An exposed phenylalanine and proline on a loop offer an antibody something greasy to grip, but at this site on ferrous iron transport protein A, from an Omnitrophica bacterium, they sit among glutamine, lysines, arginine and glutamates. A binder has to cover the nonpolar patch while accommodating polar neighbors that are comfortable in water. Every structure and binding effect described here was predicted by computation, not measured.

The target sequence: MRFRFRGNPVKNTCDNILPLAKLKVGQKGVVAYLQTANRQRLQKIMAMGILPGKTITLLQKFPSYVFQVGLSQFAVDRELAEAIILQDVDRIN

The starting antibody Fv: VH: QVQLKQSGPGLVQPSQSLSITCTVSGFSLSGYSVHWVRQSPGKGLEWLGVITMLGLEHYNTPFTSRLSINKDNSKSQVFFKMNSLQSNDTAIYYCARTSPDDDSAIGYWGQGTLVTVSA VL: DILLTQSPVILSVSPGERVSFSCRASQSVDDDLHWYQQRTNGSPRLLIKYASESVSGIPSRFSGSGSGTDFTLSINSVESEDIADYYCQQLYDRQSTFGAGTKLELK

The predicted pose of the binder on its target:
């Protein structure tokens, strides 16, 4: 086990797929899919322009999740940050 | 080396204000959040608030009316001010920076500032 | 606010023994639970982050486990330098809280 995963036993794999909420500050990833049963939350995420293929960089985890998509920064709660599933998670170059 | 060095007033009269300056070195305030925590015999460790790397503040609810945290990134200083101190505010006050890999875990602590509010 | 209950209040052990510290949260904090050591007259020192992640510079005899509401810090062979108070903290909620602590003594 070369990766350390936290807090999501159902969707965790060894292929760099993580919820936004589980990134470390400064990491980036590419939106793979949105995971929530709440339709209103899904529509809010999509209205923010957070769609599969977008690159997200995590900037802050406490007291709220702050991240950057393109030129925009968003501050969201944990539930929304858990709904955004990223792939190709990498360290800052 | 990461360091957080705190100033200290020592003794405060009731209803007066407390000011502590936390001077940091070995890192940029634009890249890390700084928390404030106090420790007293009666309440143990008590989280007071945070100033984020973006300069946004969040305070523990009982302190929102009398606590302010500010910073000056160019001077590497974080400023803590609390008004209307009473005897139960006697405590050691700490500034502390988040861990390098995590924005939430608190990895580096100042030496503490003992504040005594006379009875 | 999320209450963190640490037990026992005091642990008295002989050098070389294994010890465990308990922290229980009043509601789930997922893995956002962190452990600190504080020696007499010292500042707190981060030992374990995110329930079980090691911290650079911390001896390997320290380990953590748990998720949700029940968490354990363990020292697999206590040394005299481990005499200290031990605290848990949650950062899951925006109103962060600490436990009341467990004191470790050597007999």
């Amino acid at each position: 086990m070369r990766f350390r995963f936290r807090g999501n036993p159902v969707k965790n794999t060894c292929d760099n797929i993580l919820p936004l909420a589980k990134l470390k500050v400064g990491q980036k990833g590419v939106v793979a899919y949105l995971q929530t049963a709440n339709r209103q939350r899904l529509q809010k995420i999509m209205a923010m322009g957070i769609l599969p293929g977008k690159t997200i960089t995590l900037l802050q985890k406490f007291p709220s999740y702050v991240f950057q998509v393109g030129l925009s920064q968003f501050a969201v709660d944990r539930e929304l940050a858990e709904a955004i599933i990223l792939q190709d998670v990498d360290r800052i170059n | 080396q990461v360091q957080l060095k705190q100033s200290g007033p020592g003794l405060v009269q009731p209803s007066q204000s407390l000011s502590i300056t936390c001077t940091v070195s070995g890192f940029s305030l634009s890249g890390y959040s700084v928390h404030w925590v106090r420790q007293s015999p009666g309440k143990g460790l008590e989280w007071l608030g945070v100033i984020t790397m973006l300069g946004l503040e969040h305070y523990n609810t009982p302190f929102t009316s009398r606590l302010s945290i500010n910073k000056d990134n160019s001077k590497s200083q974080v400023f803590f001010k609390m008004n209307s101190l009473q005897s139960n505010d006697t405590a050691i006050y700490y500034c502390a920076r988040t861990s390098p890999d995590d924005d939430s875990a608190i990895g580096y602590w100042g030496q503490g500032t003992l504040v005594t509010v006379s009875a | 606010d999320i209450l963190l209950t640490q037990s026992p209040v005091i642990l008295s052990v002989s050098p070389g023994e294994r010890v465990s510290f308990s922290c229980r949260a009043s509601q789930s904090v997922d893995d956002d639970l962190h452990w600190y050591q504080q020696r007499t007259n010292g500042s707190p020192r981060l030992l374990i982050k995110y329930a079980s992640e090691s911290v650079s510079g911390i001896p390997s005899r320290f380990s953590g486990s748990g998720s949700g509401t029940d968490f354990t810090l363990s020292i697999n062979s206590v040394e005299s330098e481990d005499i200290a108070d031990y605290y848990c903290q949650q950062l899951y909620d925006r109103q962060s809280t600490f436990g009341a602590g467990t004191k470790l003594e050597l007999k």

Numbering is sequential along each chain, and binder residues are labeled heavy or light. At the start, heavy His35, Trp47 and Val50 and light Leu91 surrounded target Phe62, while heavy Thr52 hydrogen-bonded to target Gln60. Acidic light-chain residues paired with target Lys22, Lys24 and Arg78.

Following heavy D101Y/S104R with light D31N, the predicted complex was about equally stable. In CDR-H3, heavy Tyr101 turned a glancing contact with target Lys24 into packing and made a backbone hydrogen bond to target Val25. Heavy Arg104 lay against target Phe62 and hydrogen-bonded to Lys61 and Tyr65, but it also approached target Arg78, whose like charge may have offset the gains. The starting design remained the running best.

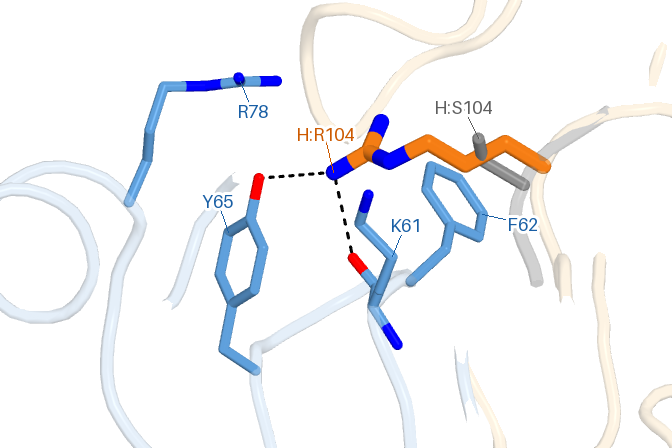
Heavy S104R, with the old side chain in gray, the new one in orange, and target Lys61, Phe62, Tyr65 and Arg78 in blue. Only one of the repeated predictions is pictured each time, with dashes for its possible hydrogen bonds; the text follows the consensus of the predictions, so the two can differ.

Heavy L56I left the modeled hold on the target about as it was. Neither isomer made steady contact from this CDR-H2 position, so moving a methyl branch probably had little to act on. The substitution was not kept.

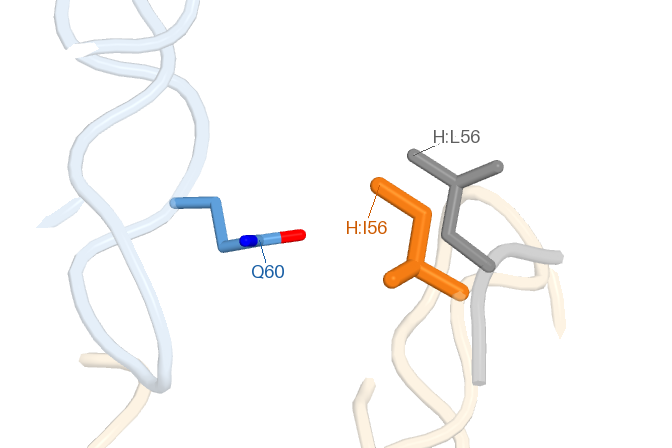
Heavy L56I, shown with target Gln60.

Relative to the running best, heavy T52S/M53L with light R94S made the antibody a better predicted binder. Heavy Ser52 kept the hydrogen bond to target Gln60 while shedding threonine's methyl group. Heavy Leu53 settled against that glutamine, where methionine had only grazed target Leu59, and the unchanged heavy Leu54 joined it. Light Ser94 gave up most of arginine's contact with target Pro63. A closer fit of CDR-H2 around the glutamine could explain the gain, though no substitution was isolated. All three were carried forward.

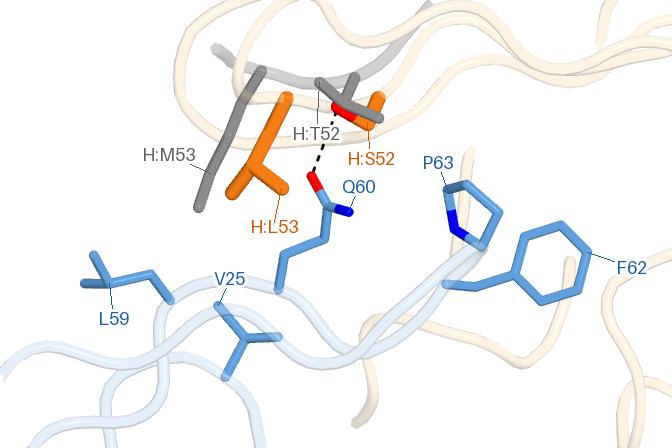
Heavy T52S/M53L, shown with target Val25, Leu59, Gln60, Phe62 and Pro63.

The computed effect of heavy V50Y with light D31K/Y92W on binding was strongly detrimental. No reliable pose emerged, leaving only the old contacts as clues. Heavy Val50 had rested on target Phe62, where tyrosine may be too bulky, and light Tyr92 on target Arg78. Light Asp31 formed a salt bridge with target Lys22 in the running best, which a lysine could not preserve.

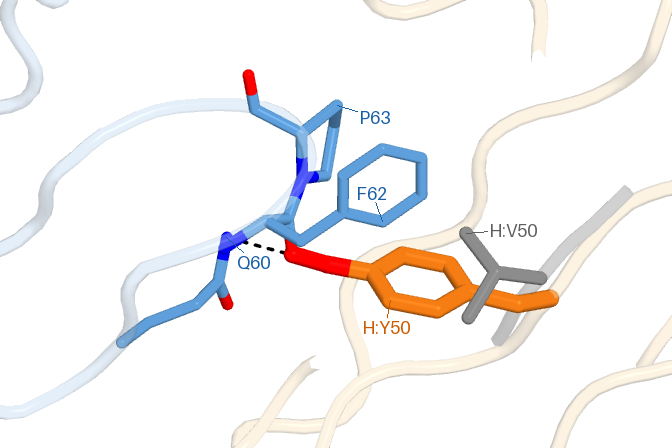
Heavy V50Y, shown with target Gln60, Phe62 and Pro63.

Heavy S52A was flagged for a predicted loss of affinity. Removing the hydroxyl removed the hydrogen bond to target Gln60, and heavy Leu54 also stopped packing against that residue. Since this substitution came alone, it suggests that serine contributed more than small size, perhaps helping to position the loop.

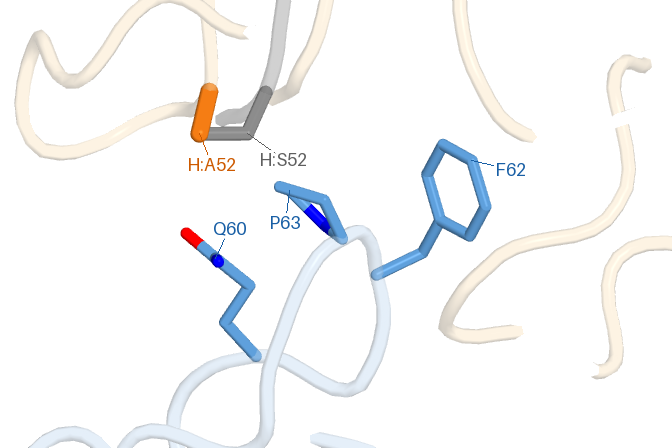
Heavy S52A, shown with target Gln60, Phe62 and Pro63.

With heavy H35Y/S52L and light L91I in place, predicted binding fell sharply. The antibody could not be placed on the target with confidence. Heavy His35 and light Leu91 had both lined the pocket for target Phe62, and leucine at heavy 52 had no hydroxyl to offer target Gln60. A reshaped pocket, a lost polar partner or both could have been responsible.

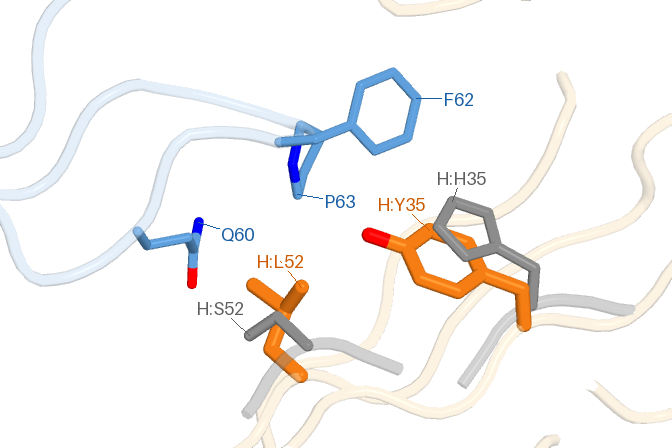
Heavy H35Y/S52L laid onto the earlier design's pose, with target Gln60, Phe62 and Pro63.

Following heavy L54P/D102N with light D93T, the modeled complex was far less stable. Heavy Leu54 had covered target Gln60 and Val66, whereas proline only brushed the glutamine and may also have constrained CDR-H2. Heavy Asn102 gained packing on target Val25, and light position 93 stayed marginal. The lost leucine is the likeliest cause, but it was not tested separately.

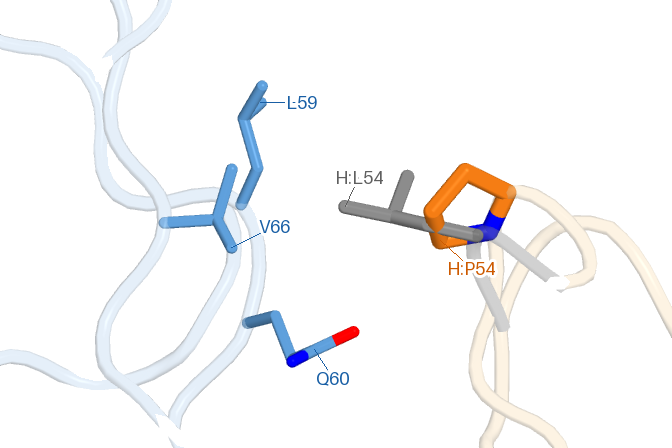
Heavy L54P, shown with target Leu59, Gln60 and Val66.

Heavy H35D with light D31K/Y92D left the predicted hold much looser than in the running best. There was no trustworthy structure to inspect. Judging from the earlier pose, heavy Asp35 would put a charge beside target Phe62, at a likely cost in lost hydration. The light substitutions would remove the salt bridge to target Lys22 and the aromatic ring against target Arg78.

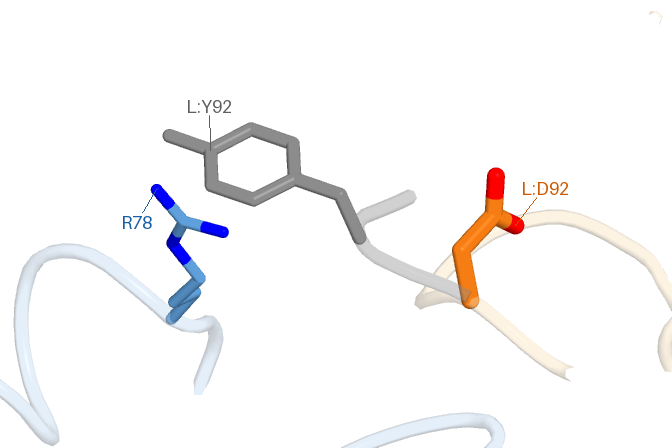
Light Y92D, shown with target Arg78.

Relative to the running best, light D93S gave a roughly equivalent predicted binder. Aspartate and serine alike only skimmed target Phe62, suggesting that the charge at this CDR-L3 position mattered little. The aspartate stayed.

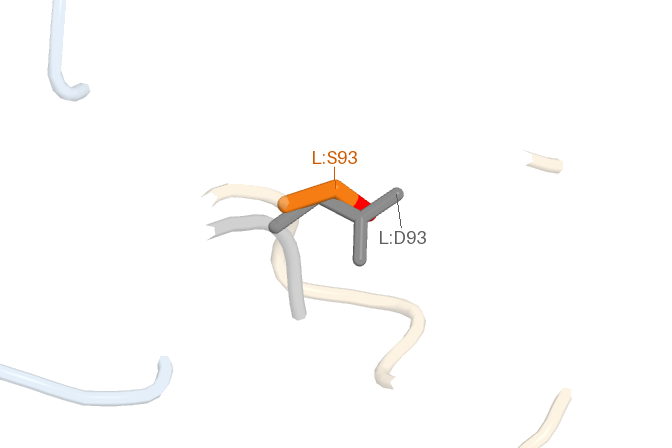
Light D93S, with no target residue close enough to be drawn.

The effect of light D30G/Y92R/S96N on computed binding was detrimental. Light Gly30 lost the salt bridge to target Lys22, and light Asn96 made no steady contact. Light Arg92 still lay against target Arg78, but it lacked the earlier backbone hydrogen bond and brought positive charges together. Heavy Asp103 also left target Val25. A new hydrogen bond from light Ser94 to the backbone of target Pro63 apparently did not compensate.

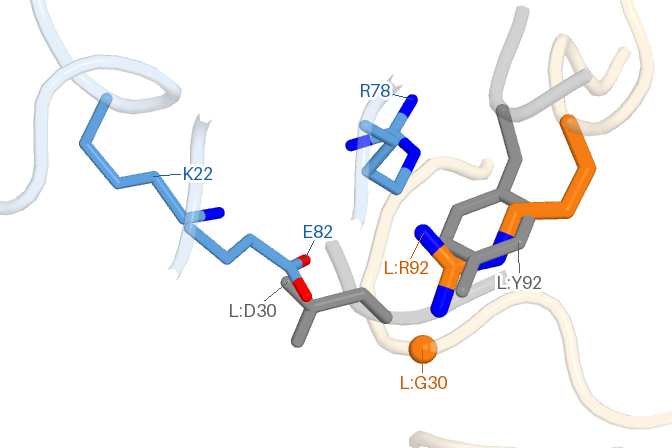
Light D30G/Y92R, shown with target Lys22, Arg78 and Glu82.

Heavy H58F drew a flag for lower predicted affinity. Both rings packed against target Pro63 from CDR-H2, and heavy Val50 even gained contact with that proline. The contacts do not explain this result, but a greasier ring was evidently no improvement here.

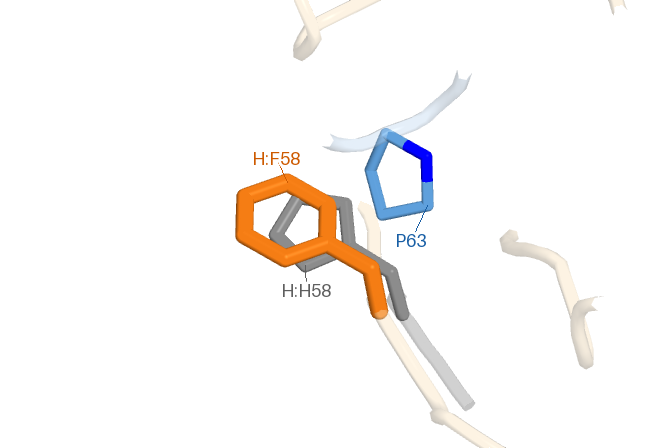
Heavy H58F, shown with target Pro63.

With heavy S52N in place, modeled binding fell steeply. Asparagine still hydrogen-bonded to target Gln60 and also packed against it, while light Ser96 gained contact with target Phe62. However, heavy Leu54 lost its packing on the glutamine, just as it had with alanine. One reading is that heavy position 52 needs a polar group compact enough to let this leucine settle too.

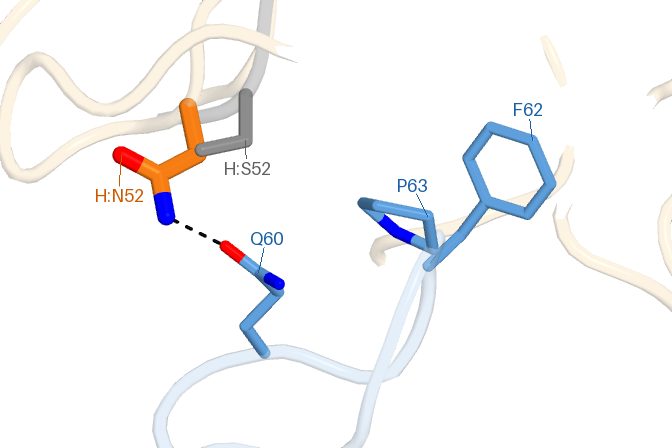
Heavy S52N, shown with target Gln60, Phe62 and Pro63.

Following heavy S104P, the complex was predicted to be more stable. Serine had hardly reached target Phe62, whereas proline packed against both it and target Lys61. The ring supplies uncharged, nonpolar surface and may also steady CDR-H3. Elsewhere, heavy Val50, Leu54 and Asp102 gained packing on target Pro63, Leu59 and Val25, respectively, while heavy Asp103 left that valine and light Asp30 lost its salt bridge to target Lys22. This variant became the running best.

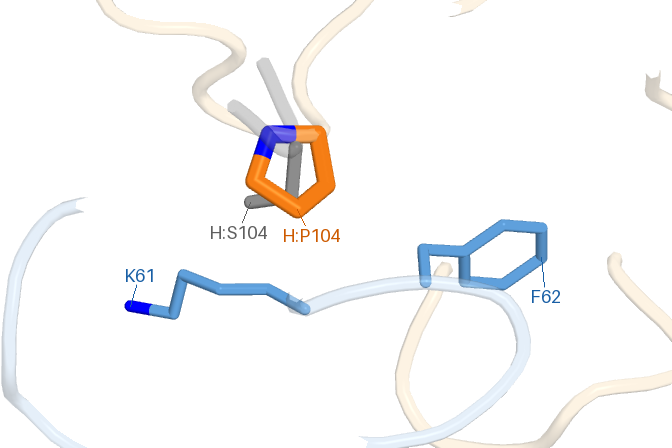
Heavy S104P, shown with target Lys61 and Phe62.

Heavy S52F/P104E with light D30R left the expected hold on the target far looser. No dependable pose was found. Heavy Phe52 replaced the small hydroxyl partner of target Gln60 with a large ring, and heavy Glu104 put a charge where proline had met target Phe62. Either could plausibly hurt, and their effects cannot be separated from the charge reversal at light position 30.

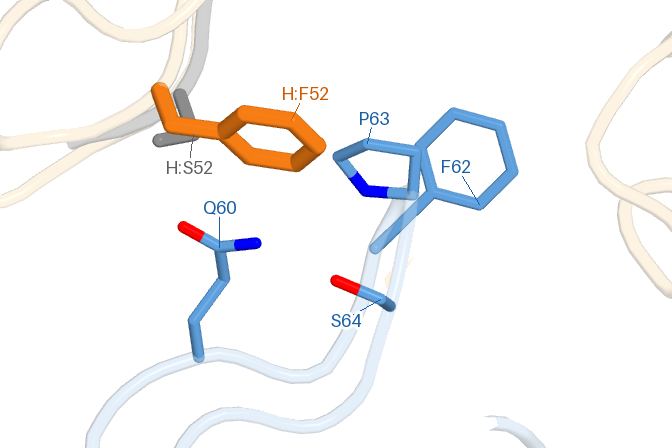
Heavy S52F laid onto the earlier design's pose, with target Gln60, Phe62, Pro63 and Ser64.

Relative to the running best, heavy L56I/D101A with light D93T made a poorer predicted binder. All three positions touched the target only lightly, before and after. The clearer changes were indirect: heavy Pro104 lost its packing on target Lys61, and heavy Asp102 shifted from target Val25 to Lys24. Peripheral residues may therefore influence how CDR-H3 sits. The variant was dropped.

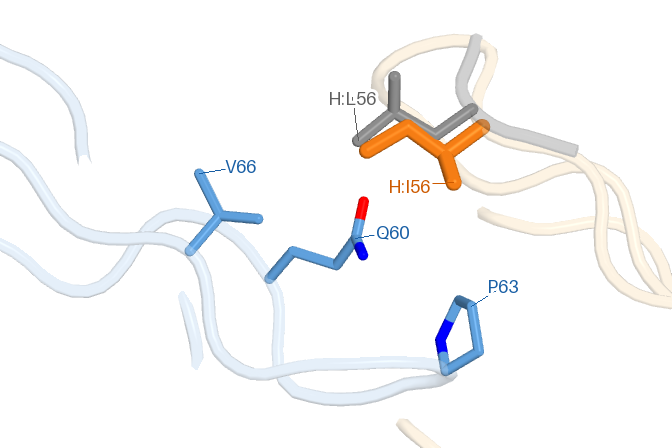
Heavy L56I, shown with target Gln60, Pro63 and Val66.

The best design overall carried heavy T52S/M53L/S104P and light R94S. It was predicted to bind far better than the start, with a confidently modeled interface.

Its sequence: VH: QVQLKQSGPGLVQPSQSLSITCTVSGFSLSGYSVHWVRQSPGKGLEWLGVISLLGLEHYNTPFTSRLSINKDNSKSQVFFKMNSLQSNDTAIYYCARTSPDDDPAIGYWGQGTLVTVSA VL: DILLTQSPVILSVSPGERVSFSCRASQSVDDDLHWYQQRTNGSPRLLIKYASESVSGIPSRFSGSGSGTDFTLSINSVESEDIADYYCQQLYDSQSTFGAGTKLELK

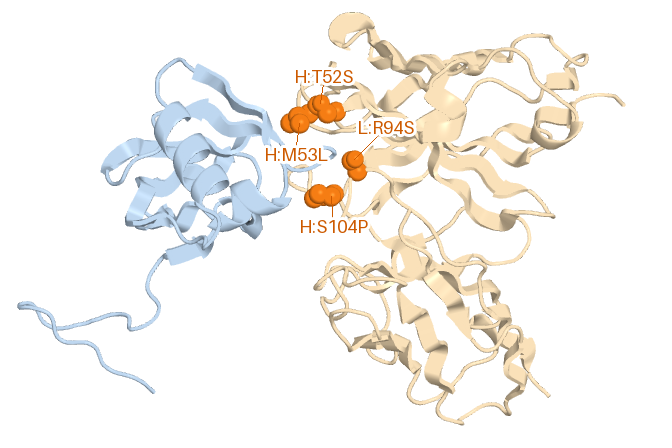
The whole final complex, with the target in pale blue, the binder in pale orange and side chains that differ from the start as orange spheres.

The predictions favor a snug, largely nonpolar pocket for target Phe62, built from heavy His35, Trp47, Val50 and Pro104 and light Leu91. Beside target Pro63, they prefer histidine to phenylalanine at heavy 58. At target Gln60, they favor a small hydroxyl at heavy 52 followed by leucines at heavy 53 and 54. Along the charged rim, the favored arrangement pairs light Asp31 with target Lys22, and light Asp32 and Tyr92 with target Arg78.

The clearest thing to avoid is removing the hydroxyl or enlarging the side chain at heavy 52. Evidence from combined substitutions also argues against extra bulk or charge in the phenylalanine pocket, proline at heavy 54, and positive residues facing target Lys22 or Arg78.